Q: The target is a ubiquinol-cytochrome C reductase hinge domain-containing protein from Bdelloidea: MGIGGHKYHFNEAHIEKEMKGIGDTDPLTKLKEVCGNEPACDHYKQRLQQCTDRVNSKPWTKETCNEELLDFLHCVDECWSPHIFKYLK

The starting design is a 67-residue minibinder: DLSEEEEKALKELEKIFSKNPKLSKLPSAEELEKKFVELKKLSPSITPMEIMRAILIYFFKKVKEKQ

Modelled complex:
């Protein structure tokens, strides 16, 4: 819930700096790593971790962390997606 | 060539673009397929769903830049 339409402010210069040293490494793997550590995604990462810890602490629950996961993945996908196109010819 | 899973993802992508009036004028189906194949070749680990999302995000951002 609250997915689409969110505005993220990524540190584009930092992302580009981190990508300069990759050599022949798969650029998508590295971009996902760099983007997953972006401060703009920290709130969603923390919400996902908190939900995961809560669900794992219960003997049983119908609760899942699907919403929290999708929110985090959406943030990460918004971060790396424009950058990956620079690696196409 | 594309697997069945990849072909399904490409067809869904084309359907989304054709149904969205803001997107339908930007890329042709041929351009979408070309981008799909290029991303697949770039990263051996990329999934068809990731390709679809990346193309959608890329072109939606291009639409927003025109507004």
């Amino acid at each position: 819930m609250g997915i689409g339409g969110h505005k993220y402010h990524f540190n584009e210069a930092h992302i580009e700096k981190e990508m300069k040293g990759i050599g022949d490494t798969d650029p998508l793997t590295k971009l996902k790593e760099v983007c997953g550590n972006e401060p703009a995604c920290d709130h969603y990462k923390q919400r996902l971790q908190q939900c995961t810890d809560r669900v794992n602490s219960k003997p049983w629950t119908k609760e899942t962390c699907n919403e929290e996961l999708l929110d985090f993945l959406h943030c990460v996908d918004e971060c790396w997606s424009p950058h990956i196109f620079k690696y196409l010819k | 060539d594309l697997s069945e899973e990849e072909e399904k993802a490409l067809k869904e992508l084309e359907k989304i673009f054709s149904k969205n009036p803001k997107l339908s004028k930007l890329p042709s189906a041929e351009e979408l397929e070309k981008k799909f194949v290029e991303l697949k070749k770039l990263s051996p680990s990329i999934t068809p769903m990731e390709i679809m999302r990346a193309i959608l995000i890329y072109f939606f951002k291009k639409v927003k830049e025109k507004q």

Where do they meet?

A: The binder's third and fourth helices cover a hydrophobic patch formed by target Trp80, Ile84, Phe85 and Leu88, with charged target Lys32 and Asp77 nearby. The loop between those helices meets target Asp26 and Leu28. All structures and binding outcomes here are computed predictions, not measurements. Each variant makes its swaps in the incumbent, the best binder so far.

Q: With lysine in place of Arg53 and arginine in place of Lys64, would binding suffer?

A: No, predicted binding improves, and this becomes the incumbent. In helix 4, Lys53 keeps the salt bridge to target Asp77 and now also rests against it. Arg64 reaches target Gly4 and Gly5, hydrogen bonding to the Gly4 backbone, where lysine had no steady partner. Either swap could be responsible.

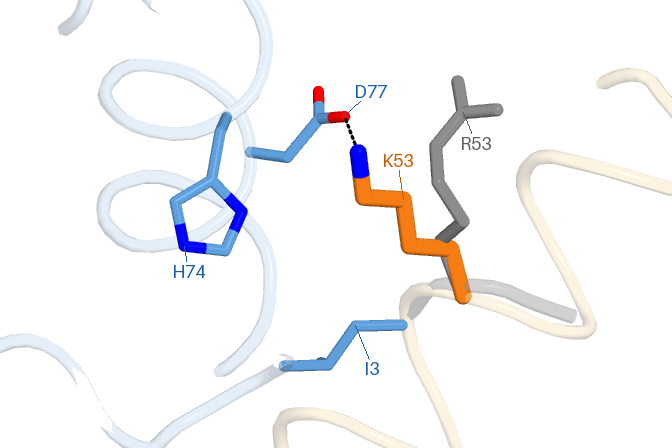
Lysine in place of Arg53, with the old side chain gray, the new one orange, and target Ile3, His74 and Asp77 blue. Here and below, any dashes link polar atoms that lie close in one sampled model; a bond that most other predictions lack is treated as absent in the text.

Q: Is leucine in place of Lys35, with methionine in place of Ile55, likely to hurt the interaction?

A: No, it is predicted to help, and both swaps carry forward. Position 35, in helix 3, gives up target Phe85 and only grazes target Leu88, while Met55 keeps isoleucine's contact with Phe85. Flexible methionine may fit that ring better, or removing a charge beside the patch may help.

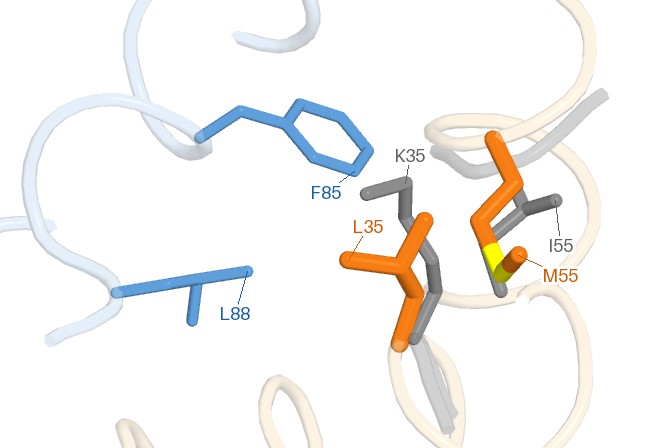
Methionine in place of Ile55 and leucine in place of Lys35, with target Phe85 and Leu88.

Q: How do aspartate in place of Asn20 and alanine in place of Glu38 affect the favorability of binding?

A: It is essentially unaffected in the model, so the incumbent stays. Loop position 20 has no steady target contact either way, and alanine meets target Leu88 as glutamate did, suggesting that this contact needs no charge.

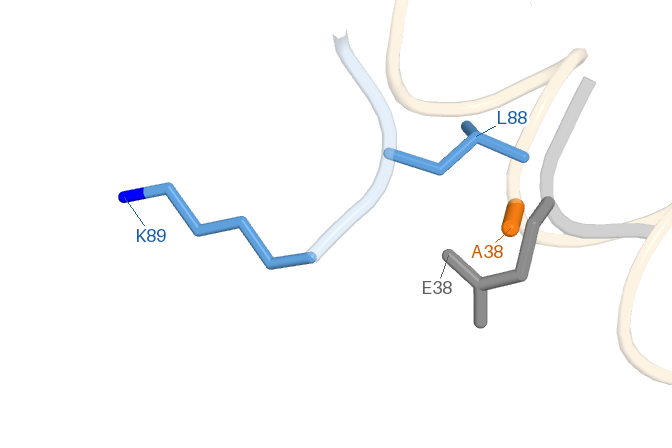
Alanine in place of Glu38, with target Leu88 and Lys89.

Q: Does a variant with aspartate in place of both Glu38 and Glu50 gain or lose affinity?

A: Neither; predicted affinity is about the same, and the swaps are dropped. Asp38 draws back from target Leu88. Asp50, in helix 4, preserves the salt bridge to target Lys32 and touches target Trp80, so a shorter acid seems adequate there.

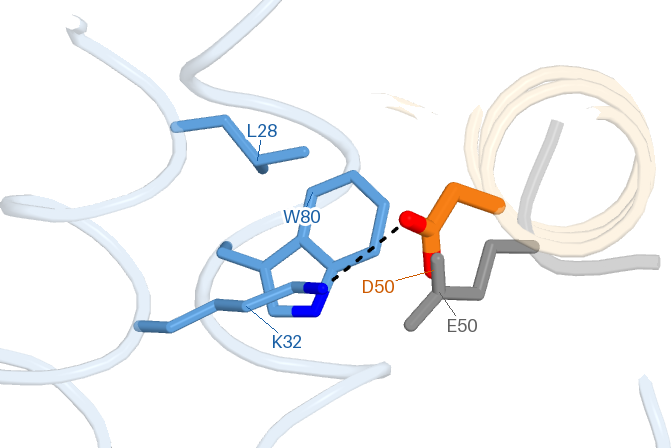
Aspartate in place of Glu50, with target Leu28, Lys32 and Trp80.

Q: Assess whether alanine in place of Glu38, with valine in place of Leu56, damages binding.

A: It does; predicted binding suffers badly. In the incumbent, Glu38 lies against target Leu88 and Leu56 against target Ile3, but the variant cannot be placed reliably. Since Ala38 was tolerated earlier, suspicion falls on valine, which is shorter than leucine and less suited to a helix.

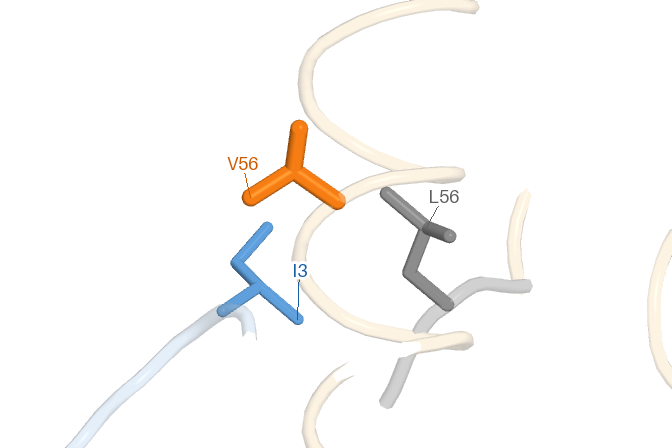
Valine in place of Leu56, laid onto the incumbent's pose beside target Ile3.

Q: Should I expect lysine in place of Pro44 and glutamate in place of Tyr58 to boost binding?

A: No, expect a decline. In the loop, Lys44 gains a backbone hydrogen bond to target Asp26, where proline had no steady contact. Glu58 still touches target Phe85, but a charged carboxylate is probably a poorer neighbor for that ring than aromatic tyrosine.

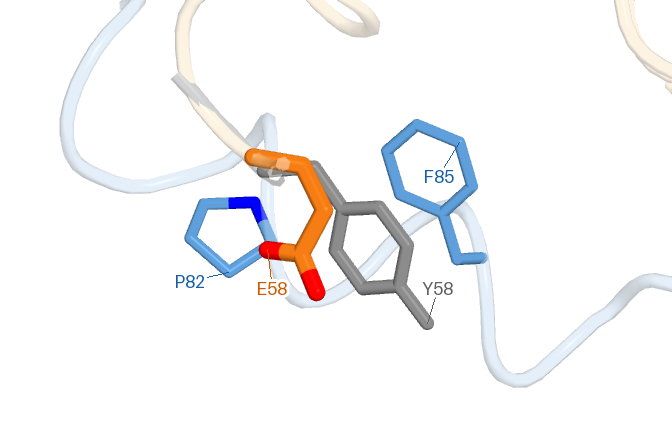
Glutamate in place of Tyr58, with target Pro82 and Phe85.

Q: If glutamate in place of Tyr58 came with alanine in place of Glu38, would binding suffer?

A: Yes, predicted binding suffers greatly. Glu58 again meets target Phe85, Ala38 only brushes target Leu88, and binder Ser43 loses target Leu28. Two setbacks sharing Glu58 suggest that tyrosine matters, though the contacts don't clearly explain why this one is larger.

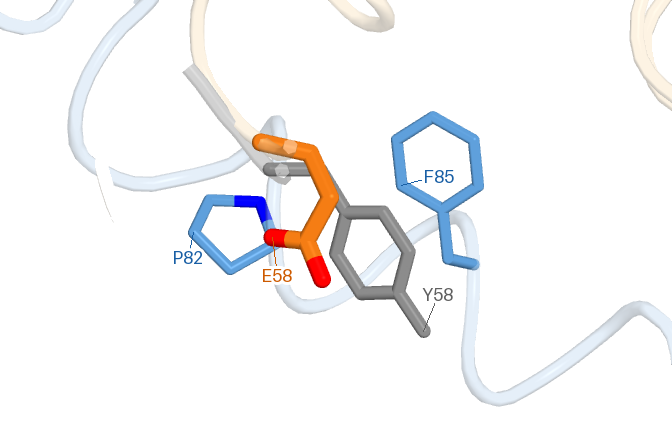
Glutamate in place of Tyr58, shown beside target Pro82 and Phe85.

Q: Are lysine in place of Pro44 and glycine in place of Phe60 likely to hurt?

A: No, the predicted interaction stays about the same, and the incumbent stands. Glycine gives up phenylalanine's contact with target Ile3. Meanwhile the Lys44 backbone bonds to target Asp26, and binder Lys61 gains a salt bridge and hydrogen bond to target Glu78. These gains may offset the loss.

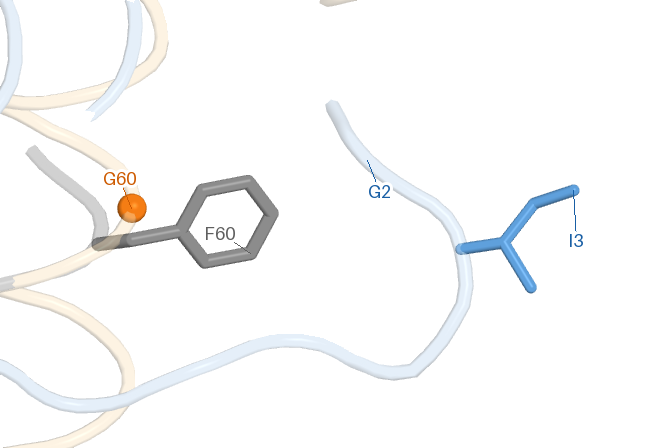
Glycine in place of Phe60, with target Gly2 and Ile3.

Q: What happens to the favorability of binding with leucine in place of Ala54 and aspartate in place of Tyr58?

A: It drops sharply in the prediction, with no trustworthy pose. In the incumbent, Ala54 sits against target Trp80 and Tyr58 against target Phe85. Leucine may crowd a tight space, and aspartate would again put an acid beside a hydrophobic ring, but their effects can't be separated.

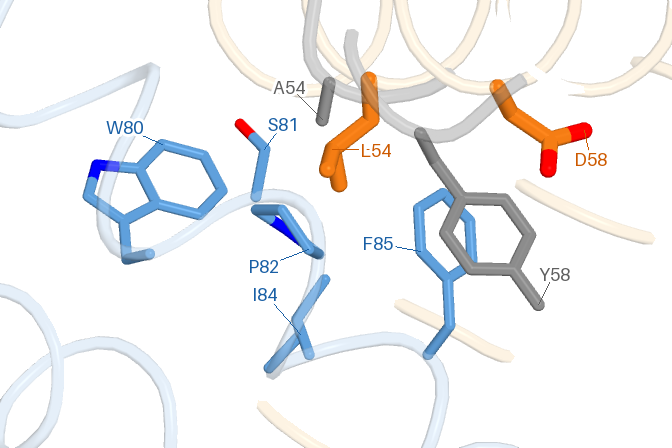
Leucine in place of Ala54 and aspartate in place of Tyr58, with target Trp80, Ser81, Pro82, Ile84 and Phe85.

Q: Tell me whether arginine in place of both Lys53 and Lys61 gains or loses affinity.

A: It loses predicted affinity. Arg53 keeps the salt bridge to target Asp77 but lacks lysine's close packing there and its hydrogen bond to target His74. Arg61 touches target Pro82 as before. The bulkier arginine may fit position 53 less well, although neither swap is tested alone.

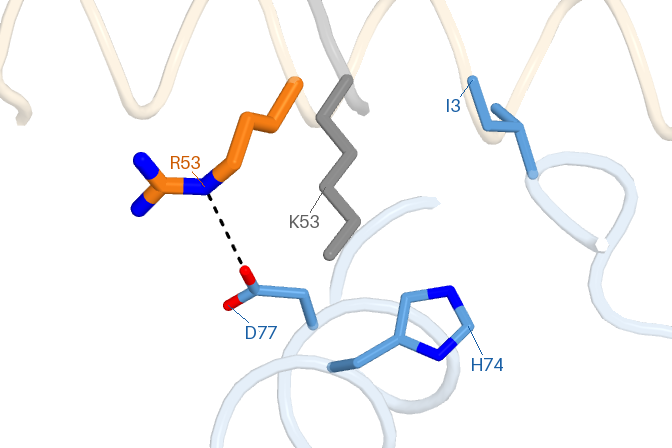
Arginine in place of Lys53, with target Ile3, His74 and Asp77.

Q: Do glutamine in place of Leu39 and glutamate in place of Lys53 damage binding?

A: They do; modelled binding is far worse, and no dependable pose emerges. Leu39, in helix 3, normally nestles among target Ile84, Phe85 and Leu88, where a polar amide probably fits poorly. Glu53 would also turn an attraction to target Asp77 into repulsion. Both could contribute.

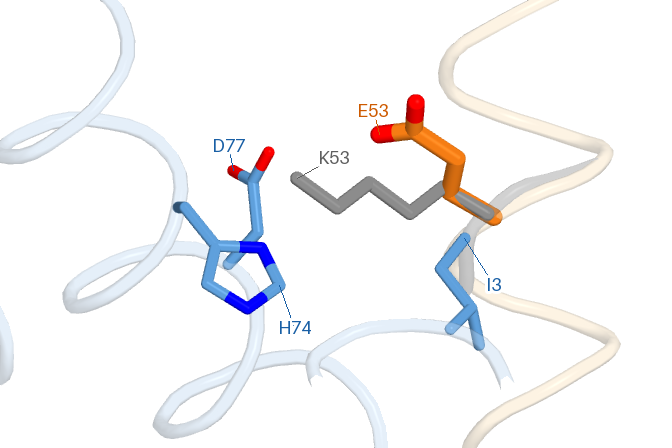
Glutamate in place of Lys53, laid onto the incumbent's pose with target Ile3, His74 and Asp77.

Q: Should I expect a boost from methionine in place of Leu39 and leucine in place of Ile57?

A: No, expect a steep decline. Met39 still meets target Ile84, Phe85 and Leu88. Leu57, in helix 4, keeps target Asp77, Glu78 and Ser81 but loses Pro82. That small change hardly explains the drop; exact side-chain shape may matter at one or both positions.

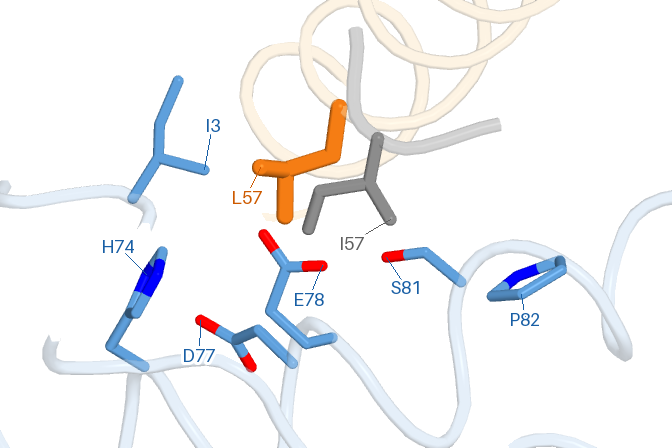
Leucine in place of Ile57, with target residues including Asp77, Glu78, Ser81 and Pro82.

Q: With aspartate in place of Asn20 and alanine in place of the binder's Pro27, would binding suffer?

A: No, predicted binding actually improves, making this the incumbent. Neither loop position has a steady target contact before or after, so the interface offers no explanation. An indirect effect on the binder's fold is possible.

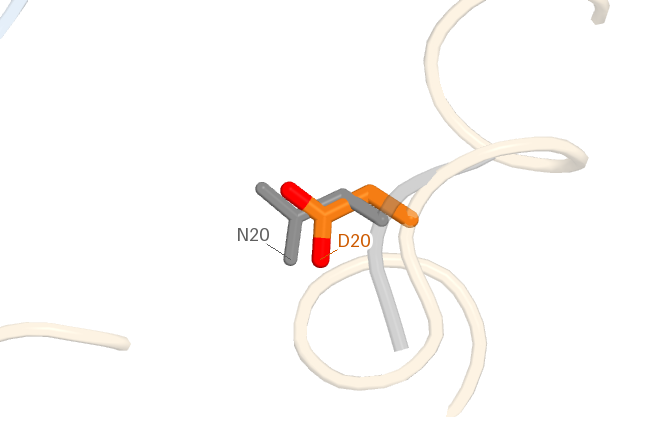
Aspartate in place of Asn20, with no target residue close enough to draw.

Q: Is isoleucine in place of Leu35, with aspartate in place of Glu38, likely to hurt?

A: No, the modelled interaction holds roughly steady, and neither swap is kept. Ile35 settles against target Phe85, whereas leucine only skimmed target Leu88, and Asp38 maintains glutamate's contact with Leu88. This part of helix 3 appears to tolerate conservative changes.

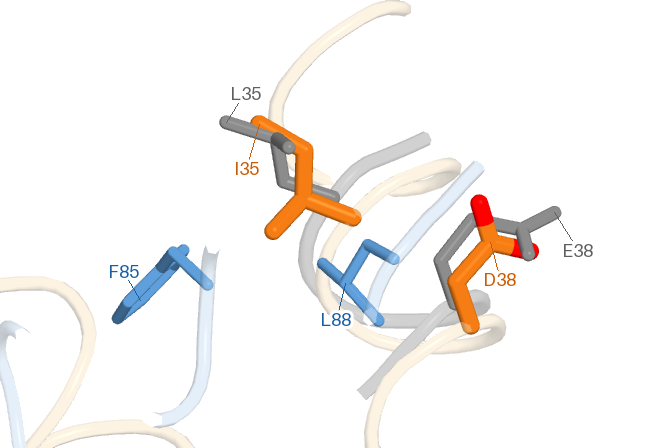
Isoleucine in place of Leu35 and aspartate in place of Glu38, with target Phe85 and Leu88.

Q: How is the favorability of binding affected by isoleucine in place of Leu42 and asparagine in place of Lys53?

A: It is predicted to stay about level, so the incumbent remains. Ile42, in helix 3, keeps target Ile84, Tyr87 and Leu88 but loses target Pro27. Asn53 gives up target His74 and Asp77, so that salt bridge seems dispensable here. New contacts from the binder's loop to target Asp26 and Trp80 may compensate.

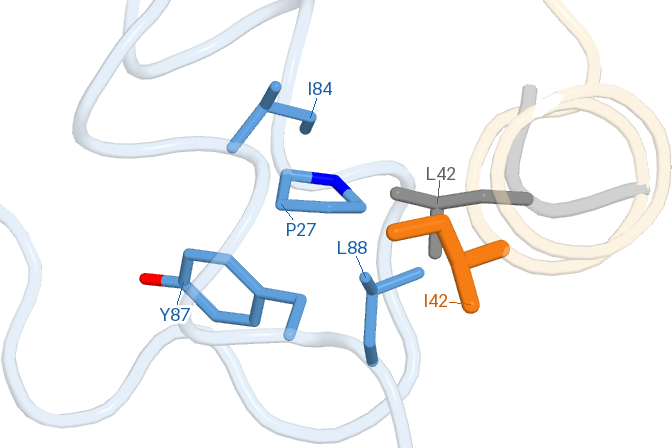
Isoleucine in place of Leu42, with target Pro27, Ile84, Tyr87 and Leu88.

Q: Does the variant with valine in place of Leu42 and glutamine in place of Met49 gain or lose affinity?

A: It gains predicted affinity and becomes the incumbent. Val42 releases target Pro27 while holding target Ile84, Tyr87 and Leu88; position 49, in helix 4, has no steady target partner either way. Binder Pro44 and Ser45 gain target Asp26 and binder Glu50 gains target Trp80, while contacts elsewhere with target Leu28, Pro82 and Leu88 fade. The smaller valine may let the binder reseat, but Gln49 could share the credit.

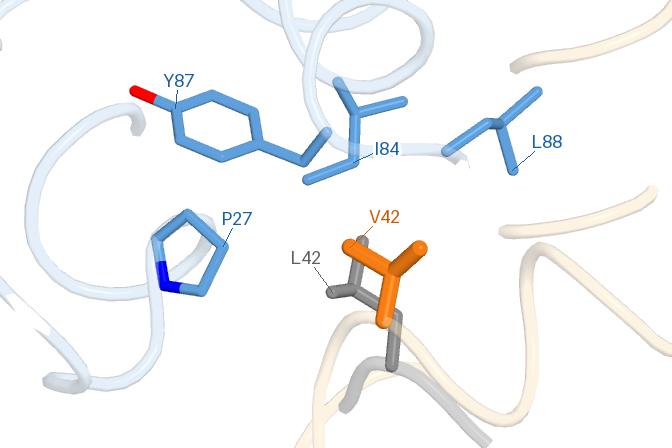
Valine in place of Leu42, with target Pro27, Ile84, Tyr87 and Leu88.

Q: Assess whether aspartate in place of Glu38, with lysine in place of Glu50, damages binding.

A: It does; computed binding suffers heavily. Position 38 remains at the fringe of target Leu88. Lys50 forms a salt bridge to target Asp77 but abandons target Lys32 and Trp80. Since aspartate was tolerated at both positions, reversing the charge near target Lys32 is the likelier cause.

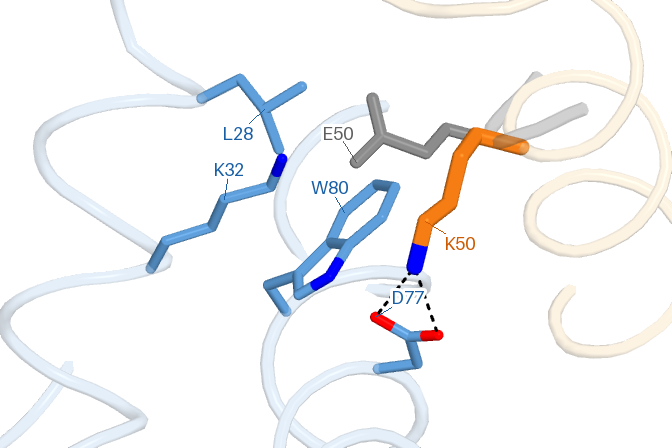
Lysine in place of Glu50, with target Leu28, Lys32, Asp77 and Trp80.

Q: Should I expect aspartate in place of Glu38 and serine in place of Leu39 to boost binding?

A: No, expect a decline. Position 38 still scarcely reaches target Leu88. Ser39 loses target Ile84 and only grazes target Phe85 and Leu88, probably leaving the patch underfilled, even though binder Ala54 now touches Phe85.

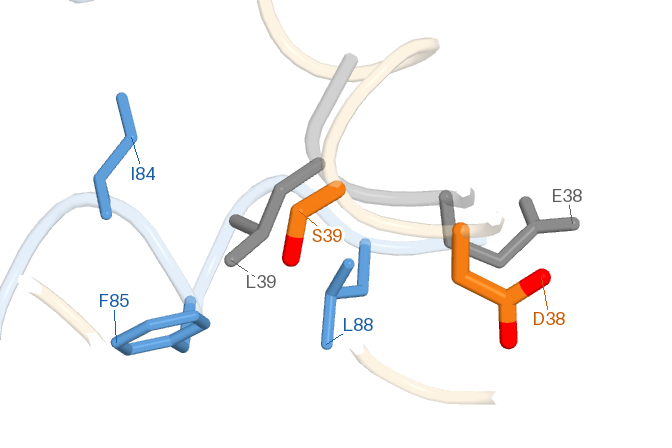
Serine in place of Leu39 and aspartate in place of Glu38, with target Ile84, Phe85 and Leu88.

Q: Which design is best overall?

A: The incumbent carrying Asp20, Ala27, Leu35, Val42, Gln49, Lys53, Met55 and Arg64. Its interface is confidently modelled, and its predicted binding is far better than the starting design's: DLSEEEEKALKELEKIFSKDPKLSKLASAEELEKLFVELKKVSPSITPQEIMKAMLIYFFKKVREKQ

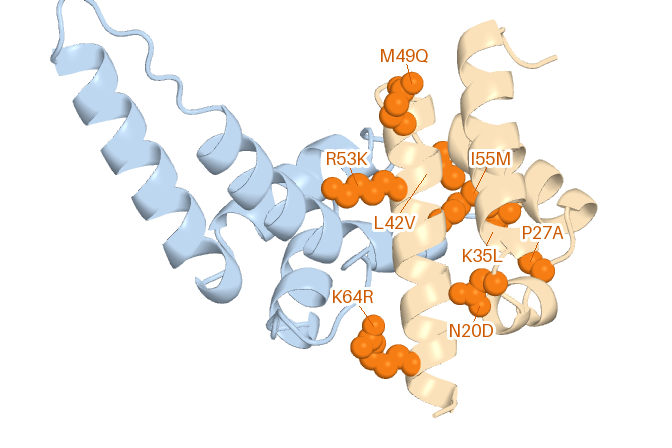
The whole final complex, with the target pale blue, the binder pale orange and side chains that differ from the start as orange spheres.

Q: What does this target want from a binder?

A: The predictions favor hydrophobic cover for target Ile84, Phe85, Tyr87 and Leu88, supplied by leucine at binder position 39, a compact branched residue at 42, methionine at 55 and tyrosine at 58. They also favor keeping small Ala54 against target Trp80, Leu56 against target Ile3, and Ile57 along target Asp77, Glu78 and Ser81.

Around that core, the favored design has an acid at 50 for target Lys32, a loop that hydrogen bonds to target Asp26, and Arg64 reaching the backbone of target Gly4. Lysine appears preferable to arginine at 53, though asparagine is tolerated in one pairing.

The predictions argue against polar residues at 39, acids at 53 or 58, and a positive charge at 50. Even conservative swaps at 39, 56 and 57 call for caution. Because every variant pairs two swaps, these single-position preferences remain inferences.